Interviewer: How does the starting minibinder sit on its target, a bacterial BON domain-containing protein?

Target: MVVGGAAGGGYYVGKDQRSVGQISDDTAITARINSHYLRDPDIKSRDIDVDTYQGVVTLHGTVPSTQALGRAIAIAKATKGVKQVVSKLSVAPGQ

Starting design: MSKKEKFKEFLRKKLRKNMKNGKGITKAFAAEMQEIYDSLGDDDDKKAFLDAYDDAIDEVEKS

The two are predicted to dock like this:
Amino acid sequence: MVVGGAAGGGYYVGKDQRSVGQISDDTAITARINSHYLRDPDIKSRDIDVDTYQGVVTLHGTVPSTQALGRAIAIAKATKGVKQVVSKLSVAPGQ
Amino acid sequence: MSKKEKFKEFLRKKLRKNMKNGKGITKAFAAEMQEIYDSLGDDDDKKAFLDAYDDAIDEVEKS
């Protein structure tokens, strides 16, 4: 009952269903983030992997500028169903 | 009938095929959607595609 205050409130304990295909909500979140990235001219799907697990989004890859980095994170955070964003994006302005 | 509805039906089919195993939204899938989006020459068509994409996700998620 009082477990809900940290990192999803112990939801991993006793409720982990990731191995049985219960990640369709996470797949929908990933799709929403990718659809929102389409609008941004500096965010390319081939350069970013969006991985969502239980509402926690991890972003891997590269973006061309710190401004694009900020937008990629903000878009993910604003996406329906997202609880947390972990950015592992790098800025690669030509390389 | 409408461009948005045609996009949505296409997107629903693609999403269902790619969402079955929870890893269906791959980098390759996202790149394909980017290519289609980029091929649309009209901002109204681009907007319709984005709206259809979001609607299709909601519909597949509910099914």
């Amino acid at each position: 009952m009082v477990v809900g205050g940290a990192a999803g409130g112990g939801y991993y304990v006793g409720k982990d269903q990731r191995s049985v295909g219960q990640i369709s909500d996470d797949t929908a979140i990933t799709a929403r983030i990718n659809s929102h990235y389409l609008r941004d001219p500096d965010i390319k799907s081939r350069d970013i992997d969006v991985d969502t697990y239980q509402g926690v989004v991890t972003l891997h890859g590269t973006v061309p500028s710190t401004q694009a980095l900020g937008r990629a994170i903000a878009i993910a955070k604003a996406t329906k169903g997202v609880k947390q964003v972990v950015s592992k994006l790098s800025v690669a302005p030509g390389q | 009938m409408s461009k948005k509805e045609k996009f949505k039906e296409f997107l629903r089919k693609k999403l269902r095929k790619n969402m079955k195993n929870g890893k269906g939204i791959t980098k390759a899938f996202a790149a394909e959607m980017q290519e289609i989006y980029d091929s649309l020459g009209d901002d109204d068509d681009k907007k319709a595609f984005l709206d259809a994409y979001d609607d299709a996700i909601d519909e597949v998620e509910k099914s």

Designer: Every structure and outcome here is computed, with nothing measured in an assay. The binder's third helix lies along the target helix from Ala28 to Arg39. Binder Gln34, Tyr37, Phe49, Leu50 and Tyr53 surround target Leu38, while binder Ile25 and Ile57 flank target Ala31. This is the initial working design.

Interviewer: What happens with the replacements M19I, I25Y and I57F?

Designer: Met19 touches target Thr27; Ile25, target Thr27, Thr30 and Ala31; Ile57, target Ala28, Ala31 and Arg32. Predicted affinity decreases sharply. Ile19 loses contact, Tyr25 shifts toward target Asn34, and Phe57 keeps only Ala31. The rings may be too bulky here.

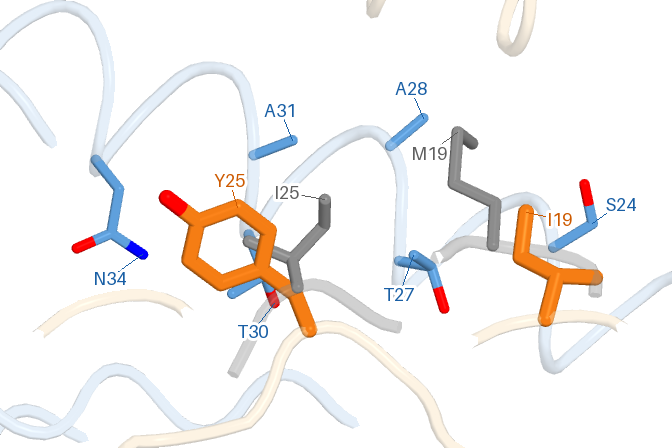
I25Y and M19I near target Thr27, Thr30 and Asn34, with old side chains gray, new ones orange and target residues blue. These views use one predicted model apiece and draw its polar contacts as dashes; some don't hold up in repeat predictions, and the text doesn't count them.

Interviewer: And Y53S with E61D?

Designer: Tyr53 rests against target Ser35 and Leu38; Glu61 pairs with target Arg32, near the like-charged Asp25. The calculation disfavors this candidate. Asp61 keeps both charge interactions, but Ser53 leaves Leu38, suggesting that lost packing is the cost.

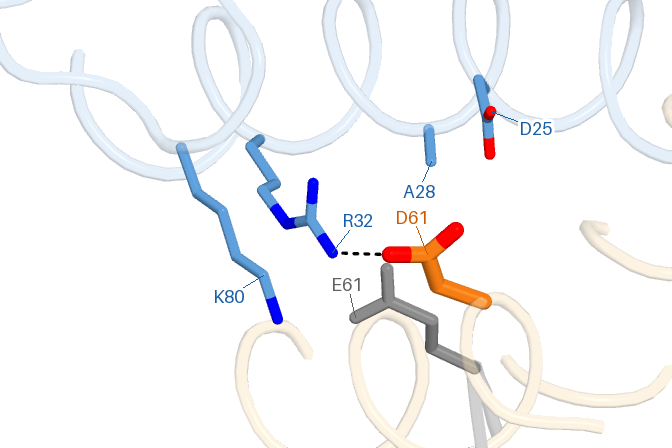
E61D beside target Asp25, Ala28 and Arg32.

Interviewer: What about I25T, A30F and F49M?

Designer: Ile25 covers the target's threonines, Ala30 meets target Asn34, and Phe49 touches Leu38. This is a poorer predicted binder. Phe30 adds target Thr30 and Ala31, but Thr25 only grazes the surface and Met49 disengages, which probably outweighs that gain.

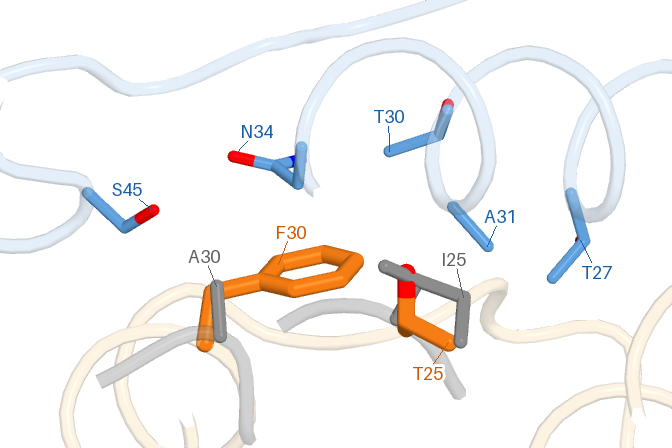
I25T and A30F near target Thr27, Thr30, Ala31 and Asn34.

Interviewer: Q34K with D54T?

Designer: Gln34 touches target Leu38, and Asp54 hydrogen-bonds to target Ser35. By the model, binding is far less likely. The binder relocates, with Lys34 against target Gln17 and Val20, and Thr54 brushing Val3. Contacts in that new pose don't reveal which replacement is responsible.

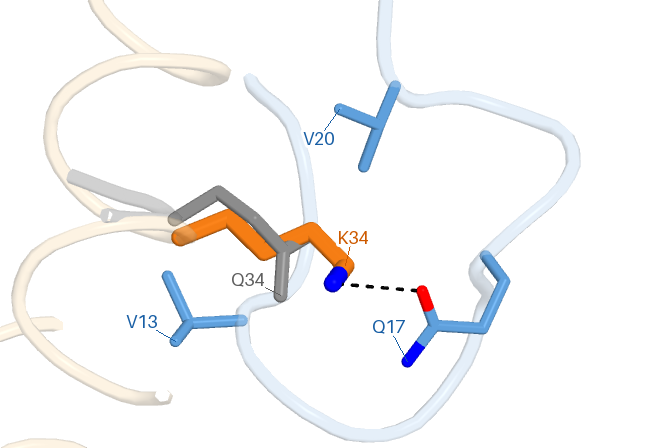
Q34K near target Gln17 and Val20, with the old binder overlaid on the new pose.

Interviewer: How do D54G and I57Y fare?

Designer: Asp54 bonds to target Ser35, and Ile57 covers the target's Ala28 and Ala31. Predicted affinity decreases. The pose changes, leaving Gly54 without a steady partner and Tyr57 bonded to the backbone of target Gly4. Glycine may loosen the helix, and tyrosine may crowd the original site.

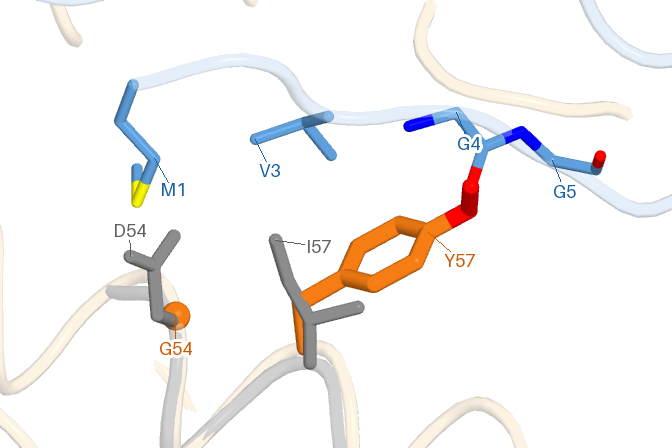
I57Y and D54G near target Val3 and Gly4, with the old binder overlaid on the new pose.

Interviewer: And K27M with Q34E?

Designer: Lys27 bonds to the backbone of target Arg46 and touches Asp47 and Asp49; Gln34 borders Leu38. Predicted affinity is essentially unchanged. Met27 loses that bond, while Glu34 gains a salt bridge to Arg46 and bonds to the target backbone, possibly an even trade.

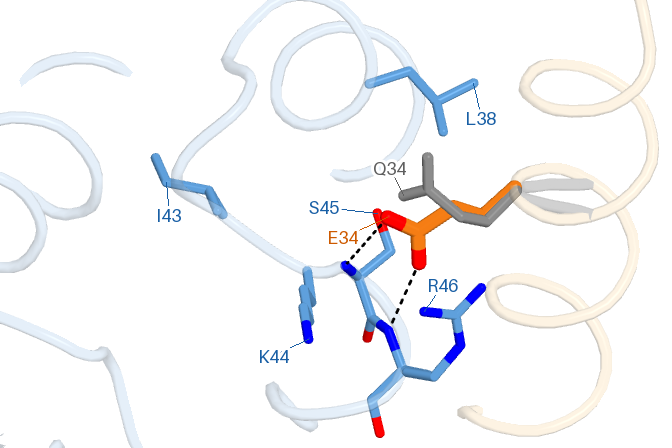
Q34E near target Leu38, Ser45 and Arg46, with the old binder overlaid on the new pose.

Interviewer: What of L50W and Y53W?

Designer: Both original residues touch target Leu38, with Leu50 also reaching Arg39 and Tyr53 reaching Ser35. The candidate is strongly disfavored by the calculation. No reliable pose emerges, so crowding by the tryptophans is only a guess.

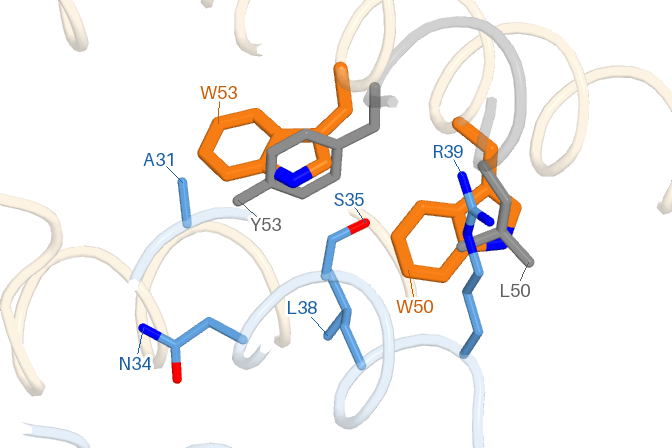
Y53W and L50W with target Ser35, Leu38 and Arg39.

Interviewer: A30S with Y37D?

Designer: Ala30 meets target Asn34, and Tyr37 meets target Leu38. The calculation has no clear preference. Both contacts fade, but binder Asp51 gains a salt bridge to target Arg39, which may help compensate.

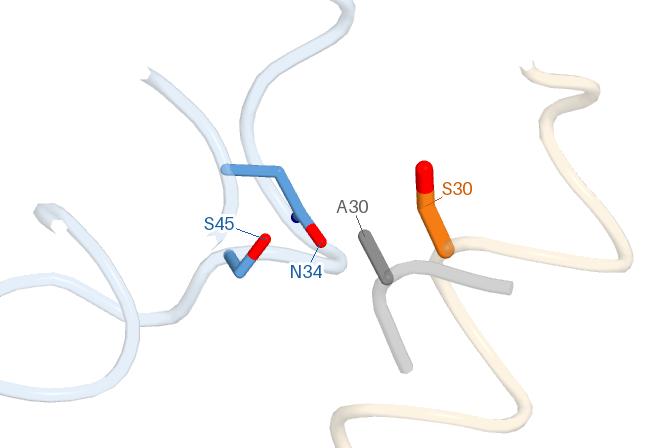
A30S beside target Asn34 and Ser45.

Interviewer: How about Y37R and I57V?

Designer: Tyr37 borders target Leu38; Ile57 covers target Ala28, Ala31 and Arg32. Predicted affinity holds steady. Arg37 still touches Leu38 and bonds to its backbone. Val57 keeps all of isoleucine's partners, suggesting that a compact branched side chain suffices.

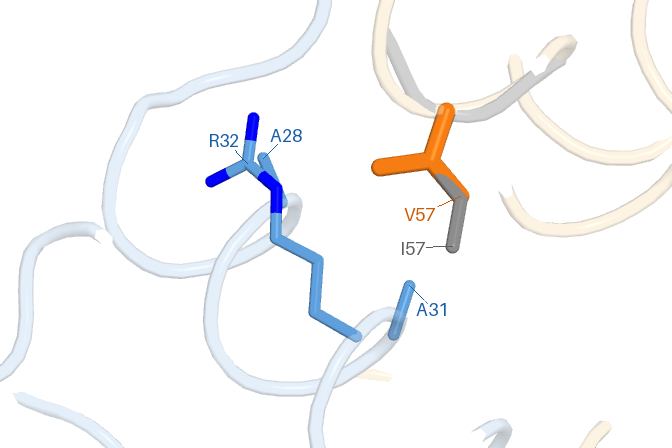
I57V against target Ala28, Ala31 and Arg32, with the old binder overlaid on the new pose.

Interviewer: And I25M with A31S?

Designer: Ile25 lies on target Thr27, Thr30 and Ala31, while the binder's own Ala31 grazes target Ser45. Binding is about as likely, by the model. Met25 trades Thr27 for Asn34, perhaps adapting through its flexibility, and Ser31 only brushes target Arg46.

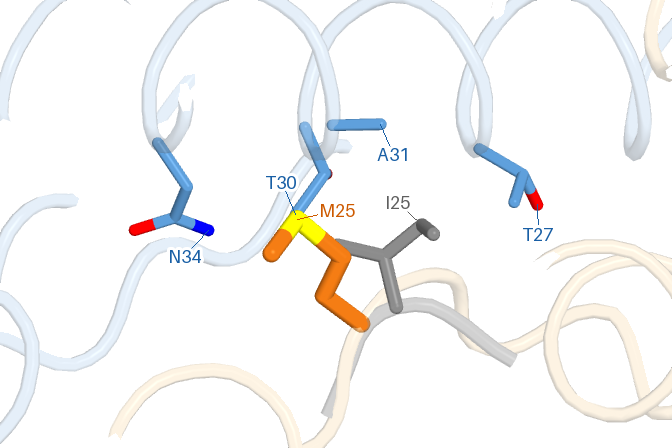
I25M near target Thr27, Thr30, Ala31 and Asn34.

Interviewer: What do L15V and D54E do?

Designer: Leu15 scarcely reaches target Ala31, and Asp54 bonds to target Ser35. This is a comparable predicted binder. Val15 has no steady contact; the longer Glu54 bonds to target His36 as well as Ser35, without evident net benefit.

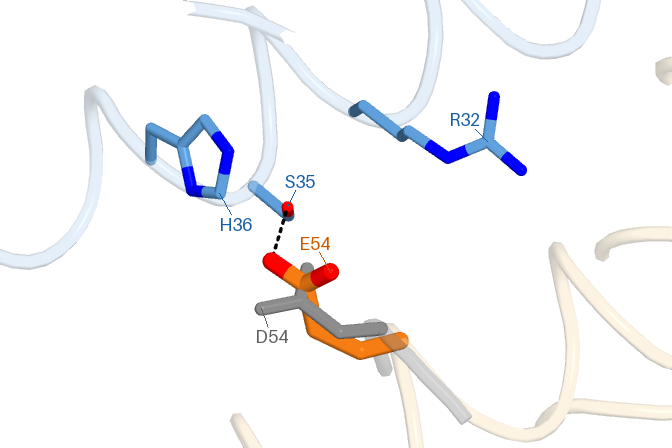
D54E beside target Arg32, Ser35 and His36.

Interviewer: I25L with Y53S?

Designer: Ile25 covers the target's threonines, and Tyr53 its Ser35 and Leu38. Predicted affinity decreases. Leu25 preserves the contacts, while Ser53 again loses Leu38. That points toward Tyr53 mattering, although it is never replaced alone. The starting sequence remains the working design.

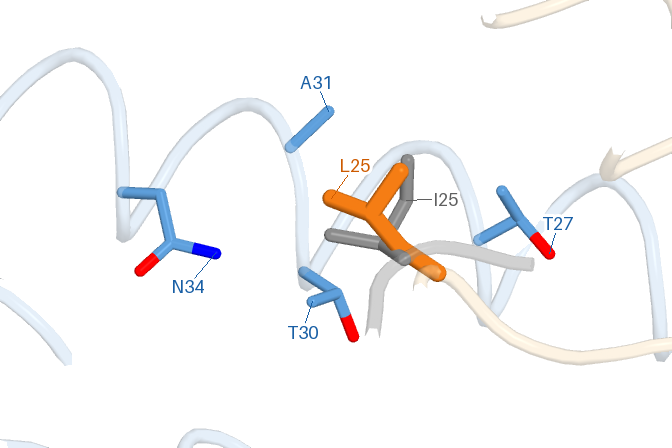
I25L near target Thr27, Thr30 and Ala31, with the old binder overlaid on the new pose.

Interviewer: What about L50V, D58E and E61K?

Designer: Leu50 touches target Leu38 and Arg39. Asp58 and Glu61 both pair with target Arg32, with Glu61 also near target Asp25. The calculation favors this candidate, which becomes the working design. Val50 and Glu58 keep their predecessors' partners, and binder Asp51 pairs with Arg39. Lys61 forms a salt bridge with Asp25, though it sits near the positive Arg32. Turning repulsion from Asp25 into attraction plausibly helps, but the three replacements share the result.

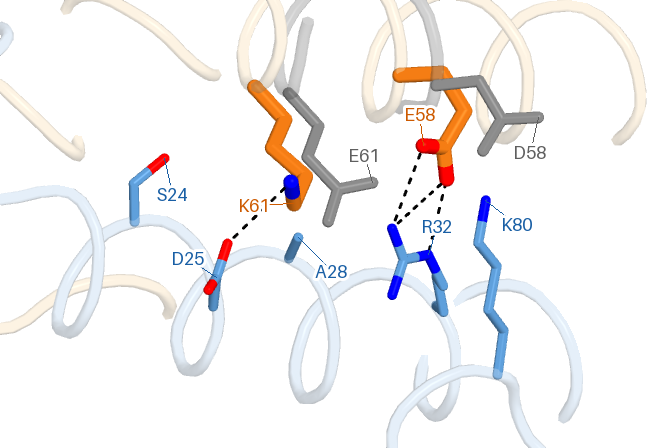
E61K and D58E near target Asp25, Arg32 and Lys80.

Interviewer: And G22P with D54E?

Designer: Gly22 has no steady contact in the working design, and Asp54 bonds to target Ser35. Predicted affinity increases, and both replacements carry forward. Pro22 touches target Ile23, makes a backbone hydrogen bond with target Arg18, and may stiffen its loop. Glu54 reaches target His36 and pairs with Arg39. D54E made no clear difference alongside L15V, so any benefit may depend on its surroundings.

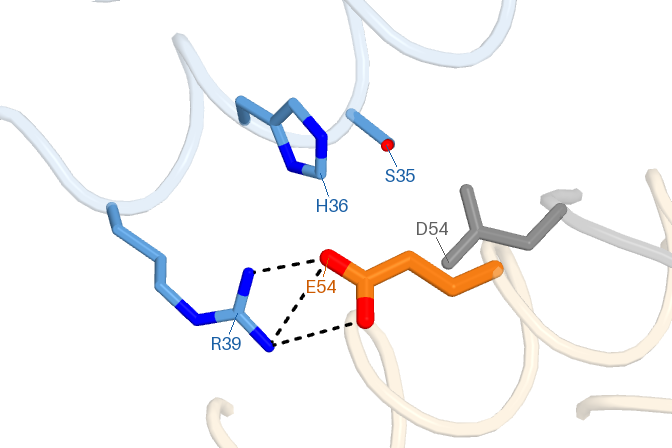
D54E beside target Ser35, His36 and Arg39.

Interviewer: How do M19F and A31M fare?

Designer: Met19 now lies over target Ser24, Thr27 and Ala28, and binder Ala31 touches target Arg46. This is a better predicted binder and the new working design. Phe19 covers the same small residues, which may suit a flat ring, and Met31 spans target Ser45 and Arg46. Binder Lys27 gains a salt bridge to target Asp49, while binder Glu35 loses one to Arg46. Fuller packing at either site could explain the gain.

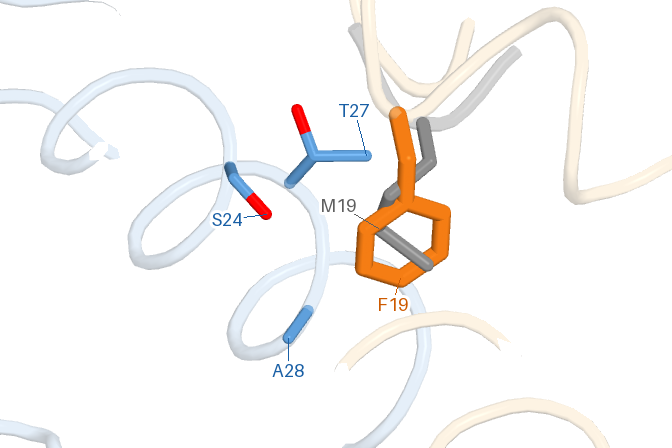
M19F against target Ser24, Thr27 and Ala28.

Interviewer: F49Y with I57K?

Designer: Phe49 touches target Leu38, and Ile57 covers target Ala28, Ala31 and Arg32. The model makes binding much less likely. The binder shifts, with Tyr49 skimming target Val13 and Leu38, and Lys57 skimming Tyr11. Lysine probably suits neither the nonpolar alanines nor the positive Arg32, though the added hydroxyl may contribute.

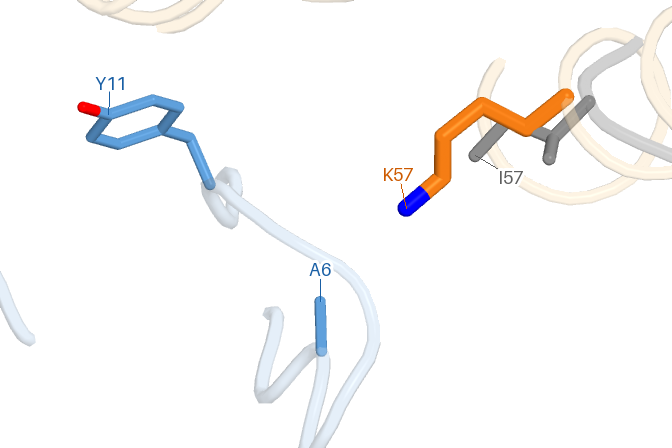
I57K near target Ala6 and Tyr11, with the old binder overlaid on the new pose.

Interviewer: And F19Y with E58Y?

Designer: Phe19 covers target Ser24, Thr27 and Ala28, while Glu58 pairs with target Arg32 and Lys80. Predicted affinity decreases greatly. Tyr19 keeps only Ser24, Tyr58 loses both salt bridges, and binder Glu54 loses its bridge to Arg39. Lost charge pairing and reduced packing may both matter.

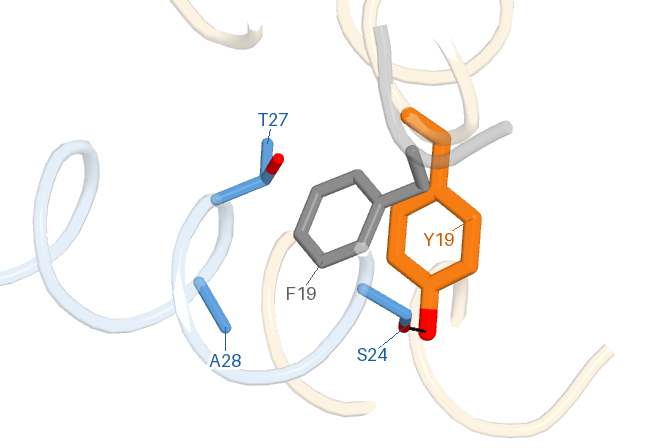
F19Y near target Ser24, Thr27 and Ala28.

Interviewer: Which design comes out best overall?

Designer: The one carrying M19F, G22P, A31M, L50V, D54E, D58E and E61K. It is a far better predicted binder than the start, with a confidently modelled interface.

Final design: MSKKEKFKEFLRKKLRKNFKNPKGITKAFAMEMQEIYDSLGDDDDKKAFVDAYEDAIEEVKKS

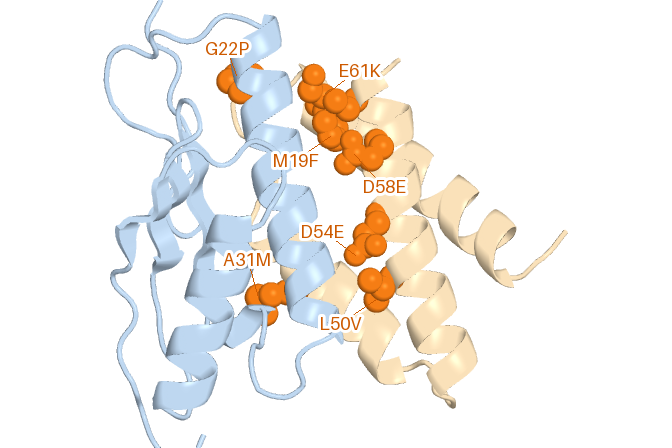
The final complex, with the target pale blue, the binder pale orange and side chains that differ from the start as orange spheres.

Interviewer: What does this target want from a binder?

Designer: The predictions favor a nonpolar center edged with matched charges, though each position's role is inferred from combined replacements. In the center, binder Phe49, Val50 and Tyr53 enclose target Leu38. Binder position 57 suits isoleucine or valine over the target's alanines, and position 25 suits an aliphatic chain such as isoleucine or methionine. Binder Phe19 and Met31 extend the packing at either end, while position 37 tolerates quite different side chains.

Around that center, the favored pairings are binder Asp51 and Glu54 with target Arg39, Glu58 with target Arg32 and Lys80, Lys61 with target Asp25, and Lys27 with target Asp49.

The predictions disfavor candidates that put a ring or lysine at binder position 57, shrink Tyr53 to serine, place tryptophans at 50 and 53, or give up the acid at 54 or 58.